Scientist: The target is a protein of the bacterial microcompartment family: MATQAIGILETKGLIALVQGTDAMLKSANVEVAGPMTGVGSALVSVTIRGDVAAVKAAIETGADSASQHGEVVSAHVIARPHEDTETIIPHSQAAAKPAAKRSAK

The starting design is a 69-residue minibinder: PPPADIDFSAPSGVVAPGKRGNAAAHRIEGDRIRLTFTLRRRLLEVDVPDDEESEREIRQFVREVLALN

Co-folded model of the target and the binder:
């Protein structure tokens, strides 16, 4: 379909998630993709989409804002949600130093 | 309509021309609650399980959003 990136922000606490989402929508050209979803114990998540650069910027800003109102559980960017298997191989190309934290999850 | 646990089915905030922190929560199938509200002129939905912590978070959110607007 589209080659839009996806960002996923998960927090503990709905207010934190909404504050983060507000910051994301205000700071970048992204849109919310579908409903925010909870899995219990006040864990809720939101998915956004837009250009890769916009989604990355939004997730950073949104996580920052959300952390001021609650606990940010995770924040992820999926640059090519359309791809099958090759990819964003979490660690094999992890020449990047801090990527190890993603692997630990 | 859930007859027993109606925390959020009574405060019938809907998006209105006044735009004052409208929010509505309804129990939906699968023991989940759907909260809808307006953020930056976008209608957003939240689907959460009907457990105590999620209900508390929704109740607090609805109260604070309405109070802020």
């Amino acid at each position: 379909m589209a080659t839009q990136a996806i960002g996923i922000l998960e927090t503990k606490g709905l207010i934190a998630l909404v504050q983060g989402t507000d910051a994301m929508l205000k700071s970048a050209n992204v849109e919310v993709a579908g409903p925010m979803t909870g899995v219990g114990s006040a864990l809720v998540s939101v998915t956004i989409r837009g250009d890769v650069a916009a989604v990355k910027a939004a997730i950073e800003t949104g996580a920052d804002s959300a952390s001021q109102h609650g606990e940010v559980v995770s924040a992820h960017v999926i640059a090519r949600p359309h791809e099958d298997t090759e990819t964003i191989i979490p660690h094999s190309q992890a020449a990047a130093k801090p990527a190890a934290k993603r692997s630990a999850k | 309509p859930p007859p027993a646990d109606i925390d959020f089915s009574a405060p019938s905030g809907v998006v209105a021309p006044g735009k004052r922190g409208n929010a509505a929560a309804h129990r939906i199938e699968g023991d989940r609650i759907r909260l809808t509200f307006t953020l930056r002129r976008r209608l957003l939905e939240v689907d959460v399980p009907d457990d105590e912590e999620s209900e508390r978070e929704i109740r607090q959110f609805v109260r604070e959003v309405l109070a802020l607007n």

Where do they meet?

Colleague: Every structure and binding outcome here is computed, not measured. The binder's fourth strand pairs with the target strand carrying M36 and G38. Its helix and third strand cover the target's helical residues L14, I15 and V18, and that binder helix also reaches the target loop at S41 and A42.

Scientist: Binder E64, in the helix, rests against target I15. Does E64D help, hurt or make no difference?

Colleague: It is predicted to be neutral, so E64 stays. The shorter aspartate only grazes I15, which suggests that close contact here contributes little.

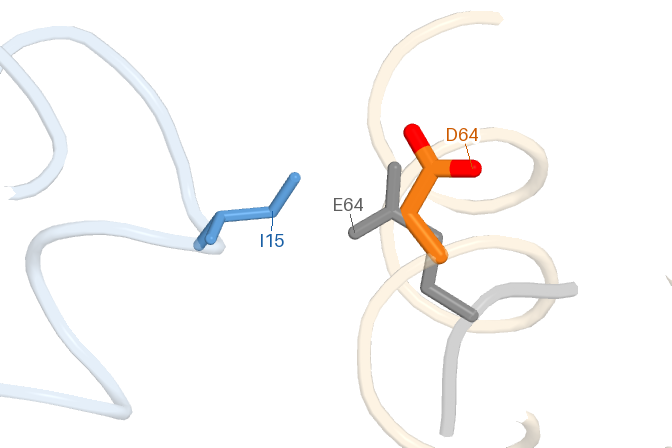
E64D beside target I15, with the old side chain gray, the new one orange and target residues blue. In every panel, a dashed line is a polar contact in that particular model; only those that persist from model to model count as bonds in the text.

Scientist: Binder A23, in the second strand, has no lasting contact with the target. Would A23R compromise the binder's hold?

Colleague: Unlikely; the hold is predicted to tighten, and this mutant becomes the best design so far. Arginine makes no lasting contact either. Elsewhere, binder L44 and D47 gain packing against target M36 and P35, while contacts with target T21, K26 and V30 drop away. These shifts don't clearly explain the gain.

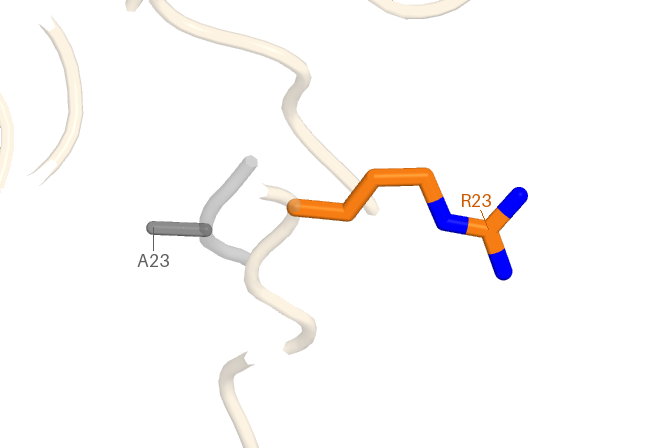
A23R, with the old binder laid onto the new pose and no target residue near enough to draw.

Scientist: Binder F37, in the third strand, lies against target V18. Would F37Q make binding worse or better?

Colleague: Far worse, by prediction, so F37 stays. The mutant can't be placed on the target with confidence. A polar amide is probably a poor substitute for an aromatic ring against valine.

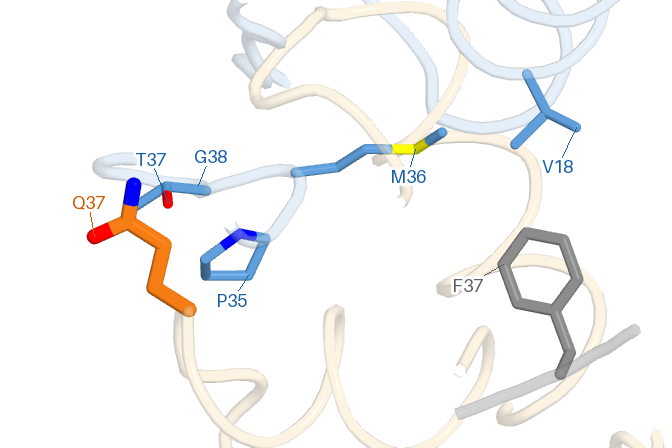
F37Q laid onto the earlier design's pose, with target V18 and P35 through G38.

Scientist: Binder Q60, in the helix, touches target I15. Would Q60R bind less well than the best design so far?

Colleague: No, it is expected to bind about as well, and Q60 remains. Arginine also lies against I15, so the carbon stem of either side chain may suffice.

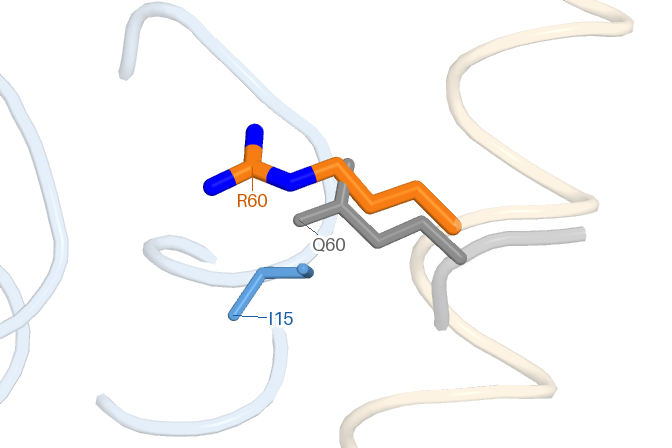
Q60R beside target I15.

Scientist: Binder E57, also in the helix, hydrogen-bonds to the backbone of target L14. Does E57D make a better or a worse binder?

Colleague: A better one in the prediction, so it is carried forward with A23R. Aspartate keeps the hydrogen bond and nestles against target G13, L14 and A42. L14 begins a target helix, where exposed backbone NH groups generally welcome a carboxylate. The shorter side chain may make that bond with a snugger fit.

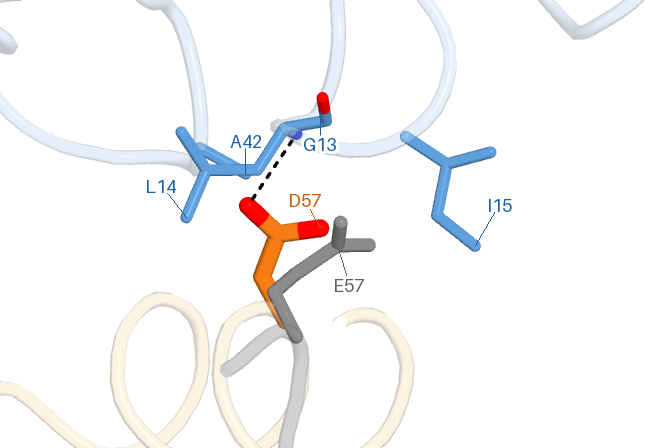
E57D among target G13, L14, I15 and A42.

Scientist: Binder D47, in the fourth strand, forms backbone hydrogen bonds with target M36 and G38. True or false: D47N weakens binding.

Colleague: False; predicted binding is about as good, and D47 stays. Asparagine keeps both bonds, and the negative charge seems dispensable.

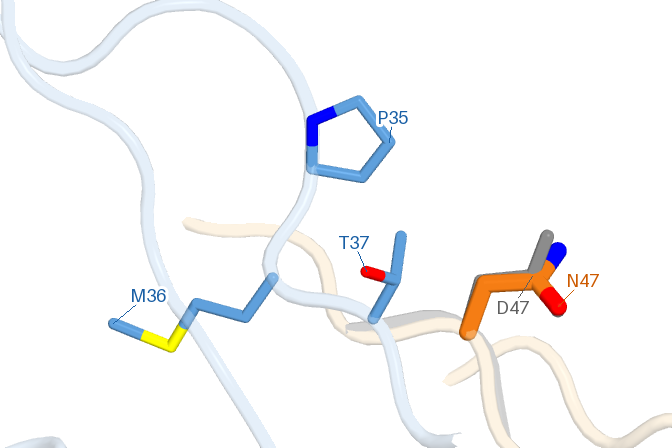
D47N beside target P35, M36 and T37.

Scientist: How would you rate D47S, at that same position pairing with target M36 and G38?

Colleague: Neutral, as computed, so D47 again remains. The pairing survives, although binder L39 and R40 lose some packing on the target helix. Because the bonds come from the main chain, the side chain probably has some freedom.

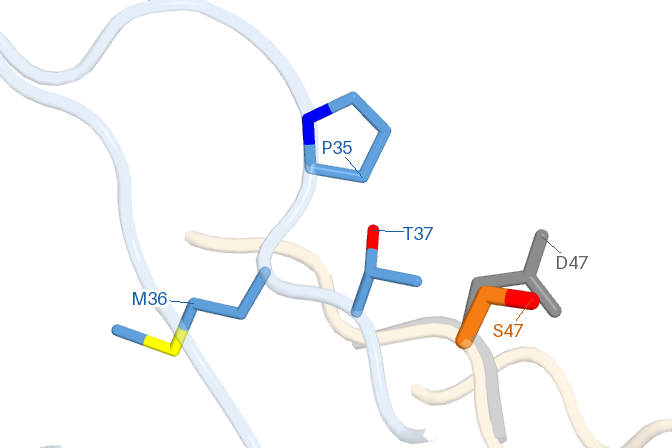
D47S beside target P35, M36 and T37.

Scientist: Binder L35, in the third strand, makes no persistent target contact. Would L35Y compromise the hold?

Colleague: Yes, the predicted hold is weaker, and L35 is kept. Tyrosine makes no persistent contact either, so the interface offers no clear explanation. The larger ring might disturb the binder's own packing.

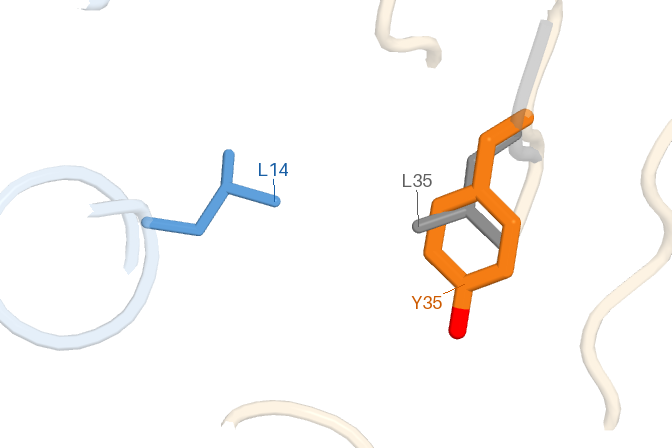
L35Y near target L14.

Scientist: Binder L44, in the fourth strand, sits against target V32. Hypothetically, is binding worse or better with L44Y?

Colleague: Better, as modelled, making A23R+L44Y+E57D the best design so far. Tyrosine lies against target M36 instead, while binder L39 loses contact with target V18 and D22, and binder R40 no longer packs against D22. Aromatic rings pack well against methionine, which may outweigh those losses.

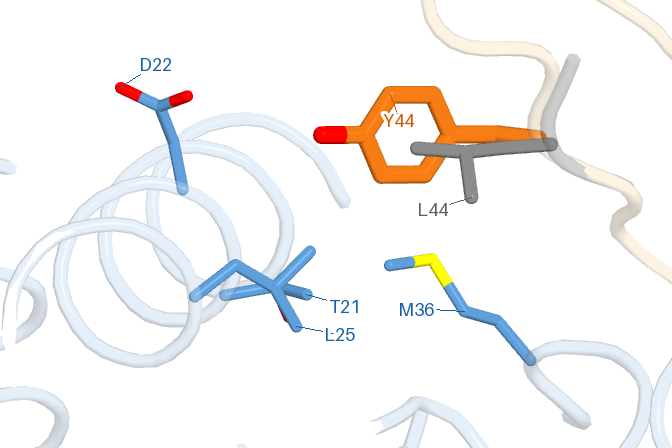
L44Y with target T21, D22, L25 and M36, the old binder laid onto the new pose.

Scientist: Binder E53, in the helix, touches target S41. Would the E53W mutant bind less well than the best design so far?

Colleague: Yes, far less well by prediction, so E53 stays. Tryptophan hydrogen-bonds to the backbone of target G40 and presses against A42 and V44, but the pose shifts. Although binder Y44 gains contacts, binder R32 loses its hydrogen bond to target G38, and binder P49 and D57 part from target V39 and G13, respectively. Accommodating the bulky ring probably costs more than the new contacts repay.

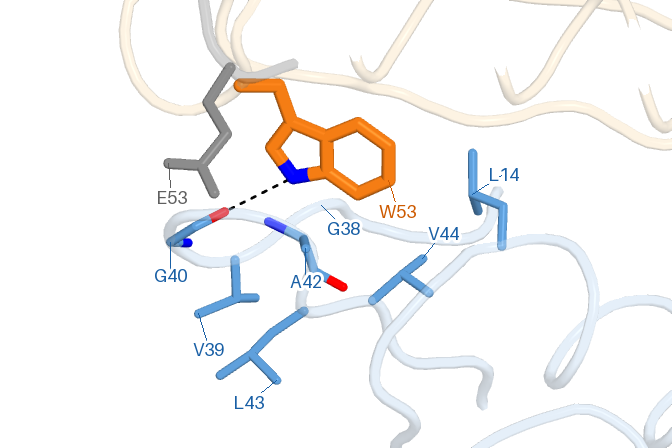
E53W with target residues including V39, G40, A42 and V44, the old binder laid onto the new pose.

Scientist: Binder I58, in the helix, only brushes target L14. Does I58Q give a better or a worse binder?

Colleague: Neither; the prediction is comparable, and I58 remains. Glutamine also just grazes L14, so this position seems peripheral to the interface. Binder S54 gains a hydrogen bond to the backbone of target A42, with no evident benefit.

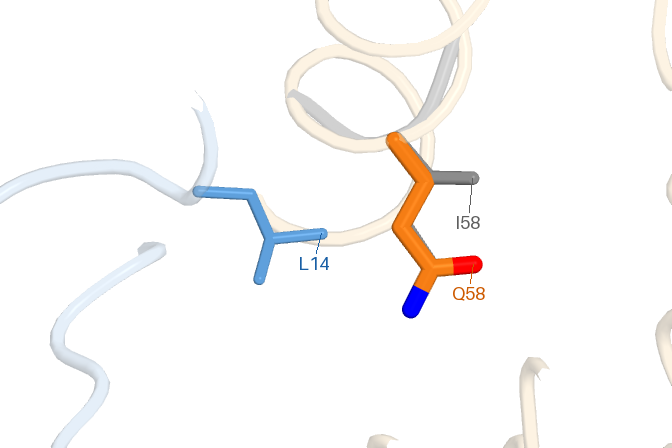
I58Q near target L14.

Scientist: Binder R23, in the second strand, has no stable partner on the target. True or false: with R23A, the binder no longer binds as well.

Colleague: True; predicted binding is far weaker, so R23 stays. Alanine has no stable partner either. Both directions of this swap favor arginine, yet the contacts don't say why. An effect on overall charge or on the binder's fold is possible.

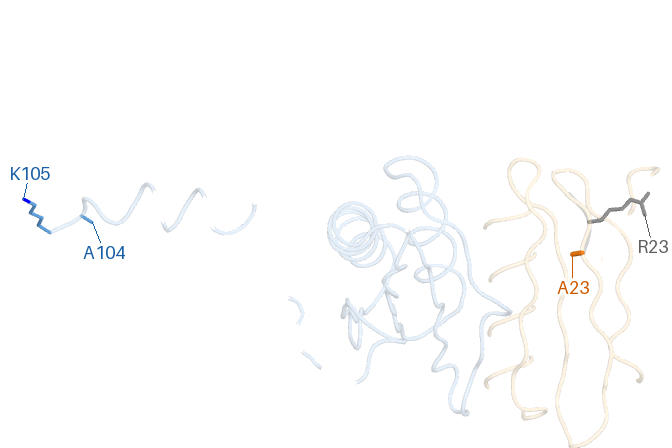
R23A with target A104 and K105.

Scientist: Binder V46, in the fourth strand, contacts target L14 and M36. Rate V46K: helps, hurts or neutral?

Colleague: It is predicted to hurt badly, and V46 is kept. No reliable bound arrangement emerges. Lysine would probably push a long, charged side chain between two nonpolar residues, where it would lose contact with water.

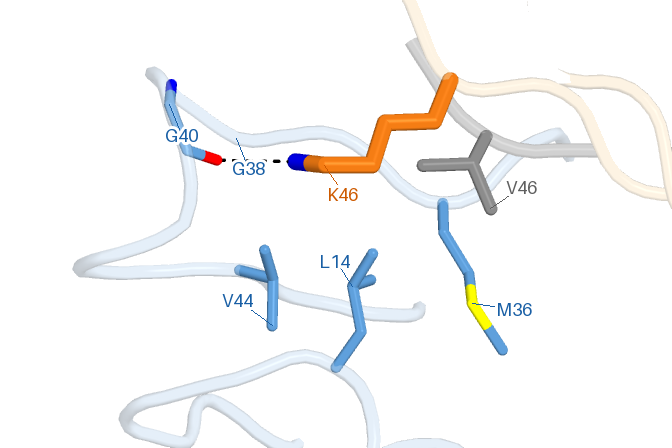
V46K laid onto the earlier design's pose, with target L14, M36, G38, G40 and V44.

Scientist: Binder E45, in the same strand, touches target P35 and pairs backbone to backbone with M36. Would E45D loosen the hold?

Colleague: Unlikely; the modelled hold is about the same, and E45 stays. Aspartate preserves both interactions, so glutamate's extra length appears unnecessary.

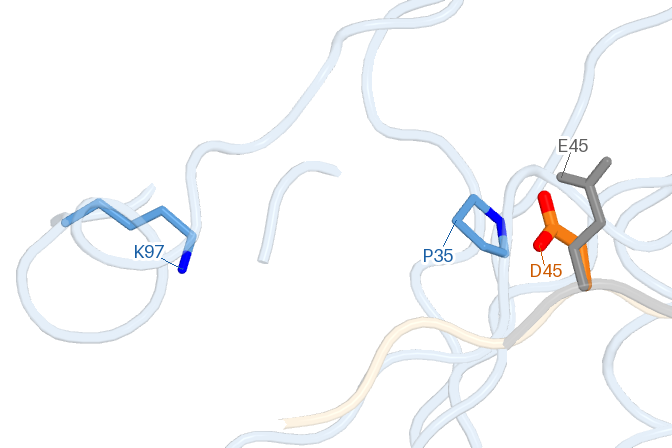
E45D with target P35 and K97.

Scientist: Binder D57, in the helix, fits against target G13 and A42 and hydrogen-bonds to the L14 backbone. Would D57A make binding worse or better?

Colleague: Much worse in the prediction, so D57 remains. Alanine keeps no lasting target contact. Glutamate and aspartate can both accept that hydrogen bond and a methyl group cannot, which likely explains the drop, along with the lost packing.

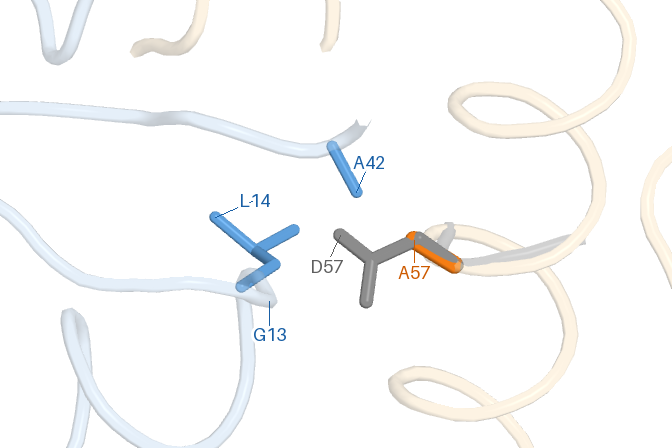
D57A beside target G13, L14 and A42.

Scientist: Back at binder E45, with its contact to target P35 and backbone bond to M36, would E45I bind less well than the best design so far?

Colleague: No, about as well, as computed, and E45 is retained. Isoleucine keeps both interactions. With acidic and nonpolar side chains faring alike, the backbone probably does most of the work.

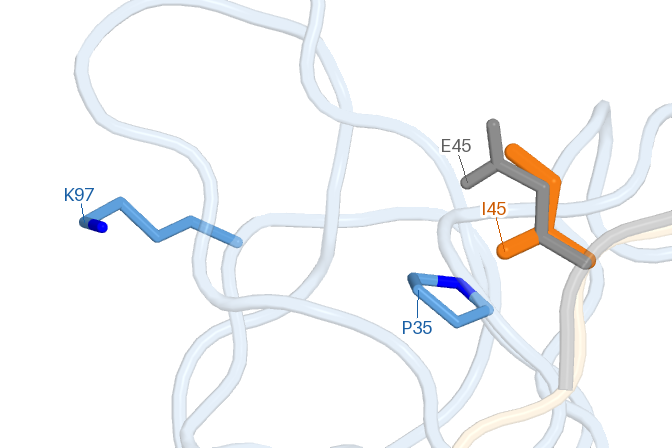
E45I with target P35 and K97.

Scientist: Binder F37, in the third strand, covers target V18. How do you assess F37R: a better or a worse binder?

Colleague: A far worse one by prediction, so F37 stays. Arginine hardly meets V18, and an added contact between binder D57 and target L14 doesn't compensate. As with glutamine, the likely problem is a polar group where nonpolar packing is needed.

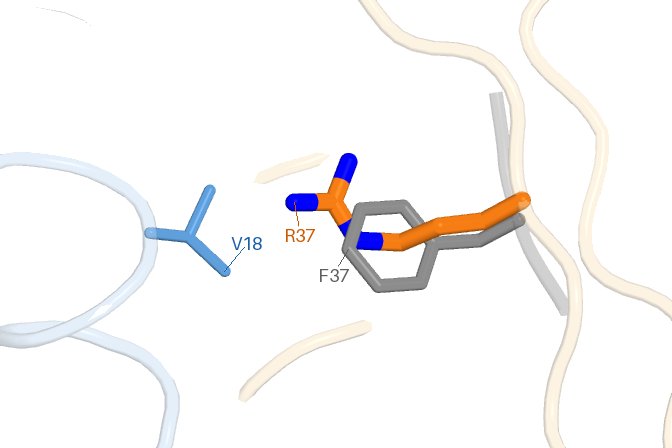
F37R beside target V18.

Scientist: Which design comes out best overall?

Colleague: A23R+L44Y+E57D, which is predicted to bind far better than the start and has a confidently modelled interface. Its sequence is: PPPADIDFSAPSGVVAPGKRGNRAAHRIEGDRIRLTFTLRRRLYEVDVPDDEESERDIRQFVREVLALN

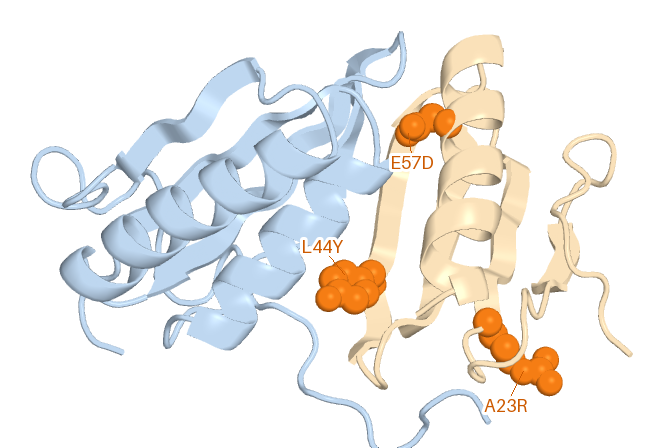
The whole final complex, with the target pale blue, the binder pale orange and the side chains of A23R+L44Y+E57D as orange spheres.

Scientist: What does this target want from a binder?

Colleague: The predictions favor nonpolar cover for the target's L14, V18 and M36. On the binder, that means phenylalanine at 37, valine at 46 and tyrosine over leucine at 44. Binder F61 also lies against target L14, I15 and V18, though no replacement tests it. At binder position 57, they favor a short acidic side chain that bonds to the backbone at the start of the target helix. They also favor arginine at 23, for reasons that remain unclear.

Binder positions 45 and 47 pair with the target strand through their backbones and tolerate the replacements tried, as do helix positions 58, 60 and 64. The predictions argue against polar or charged side chains at 37 and 46, alanine at 23 or 57, and bulky rings such as tyrosine at 35 or tryptophan at 53.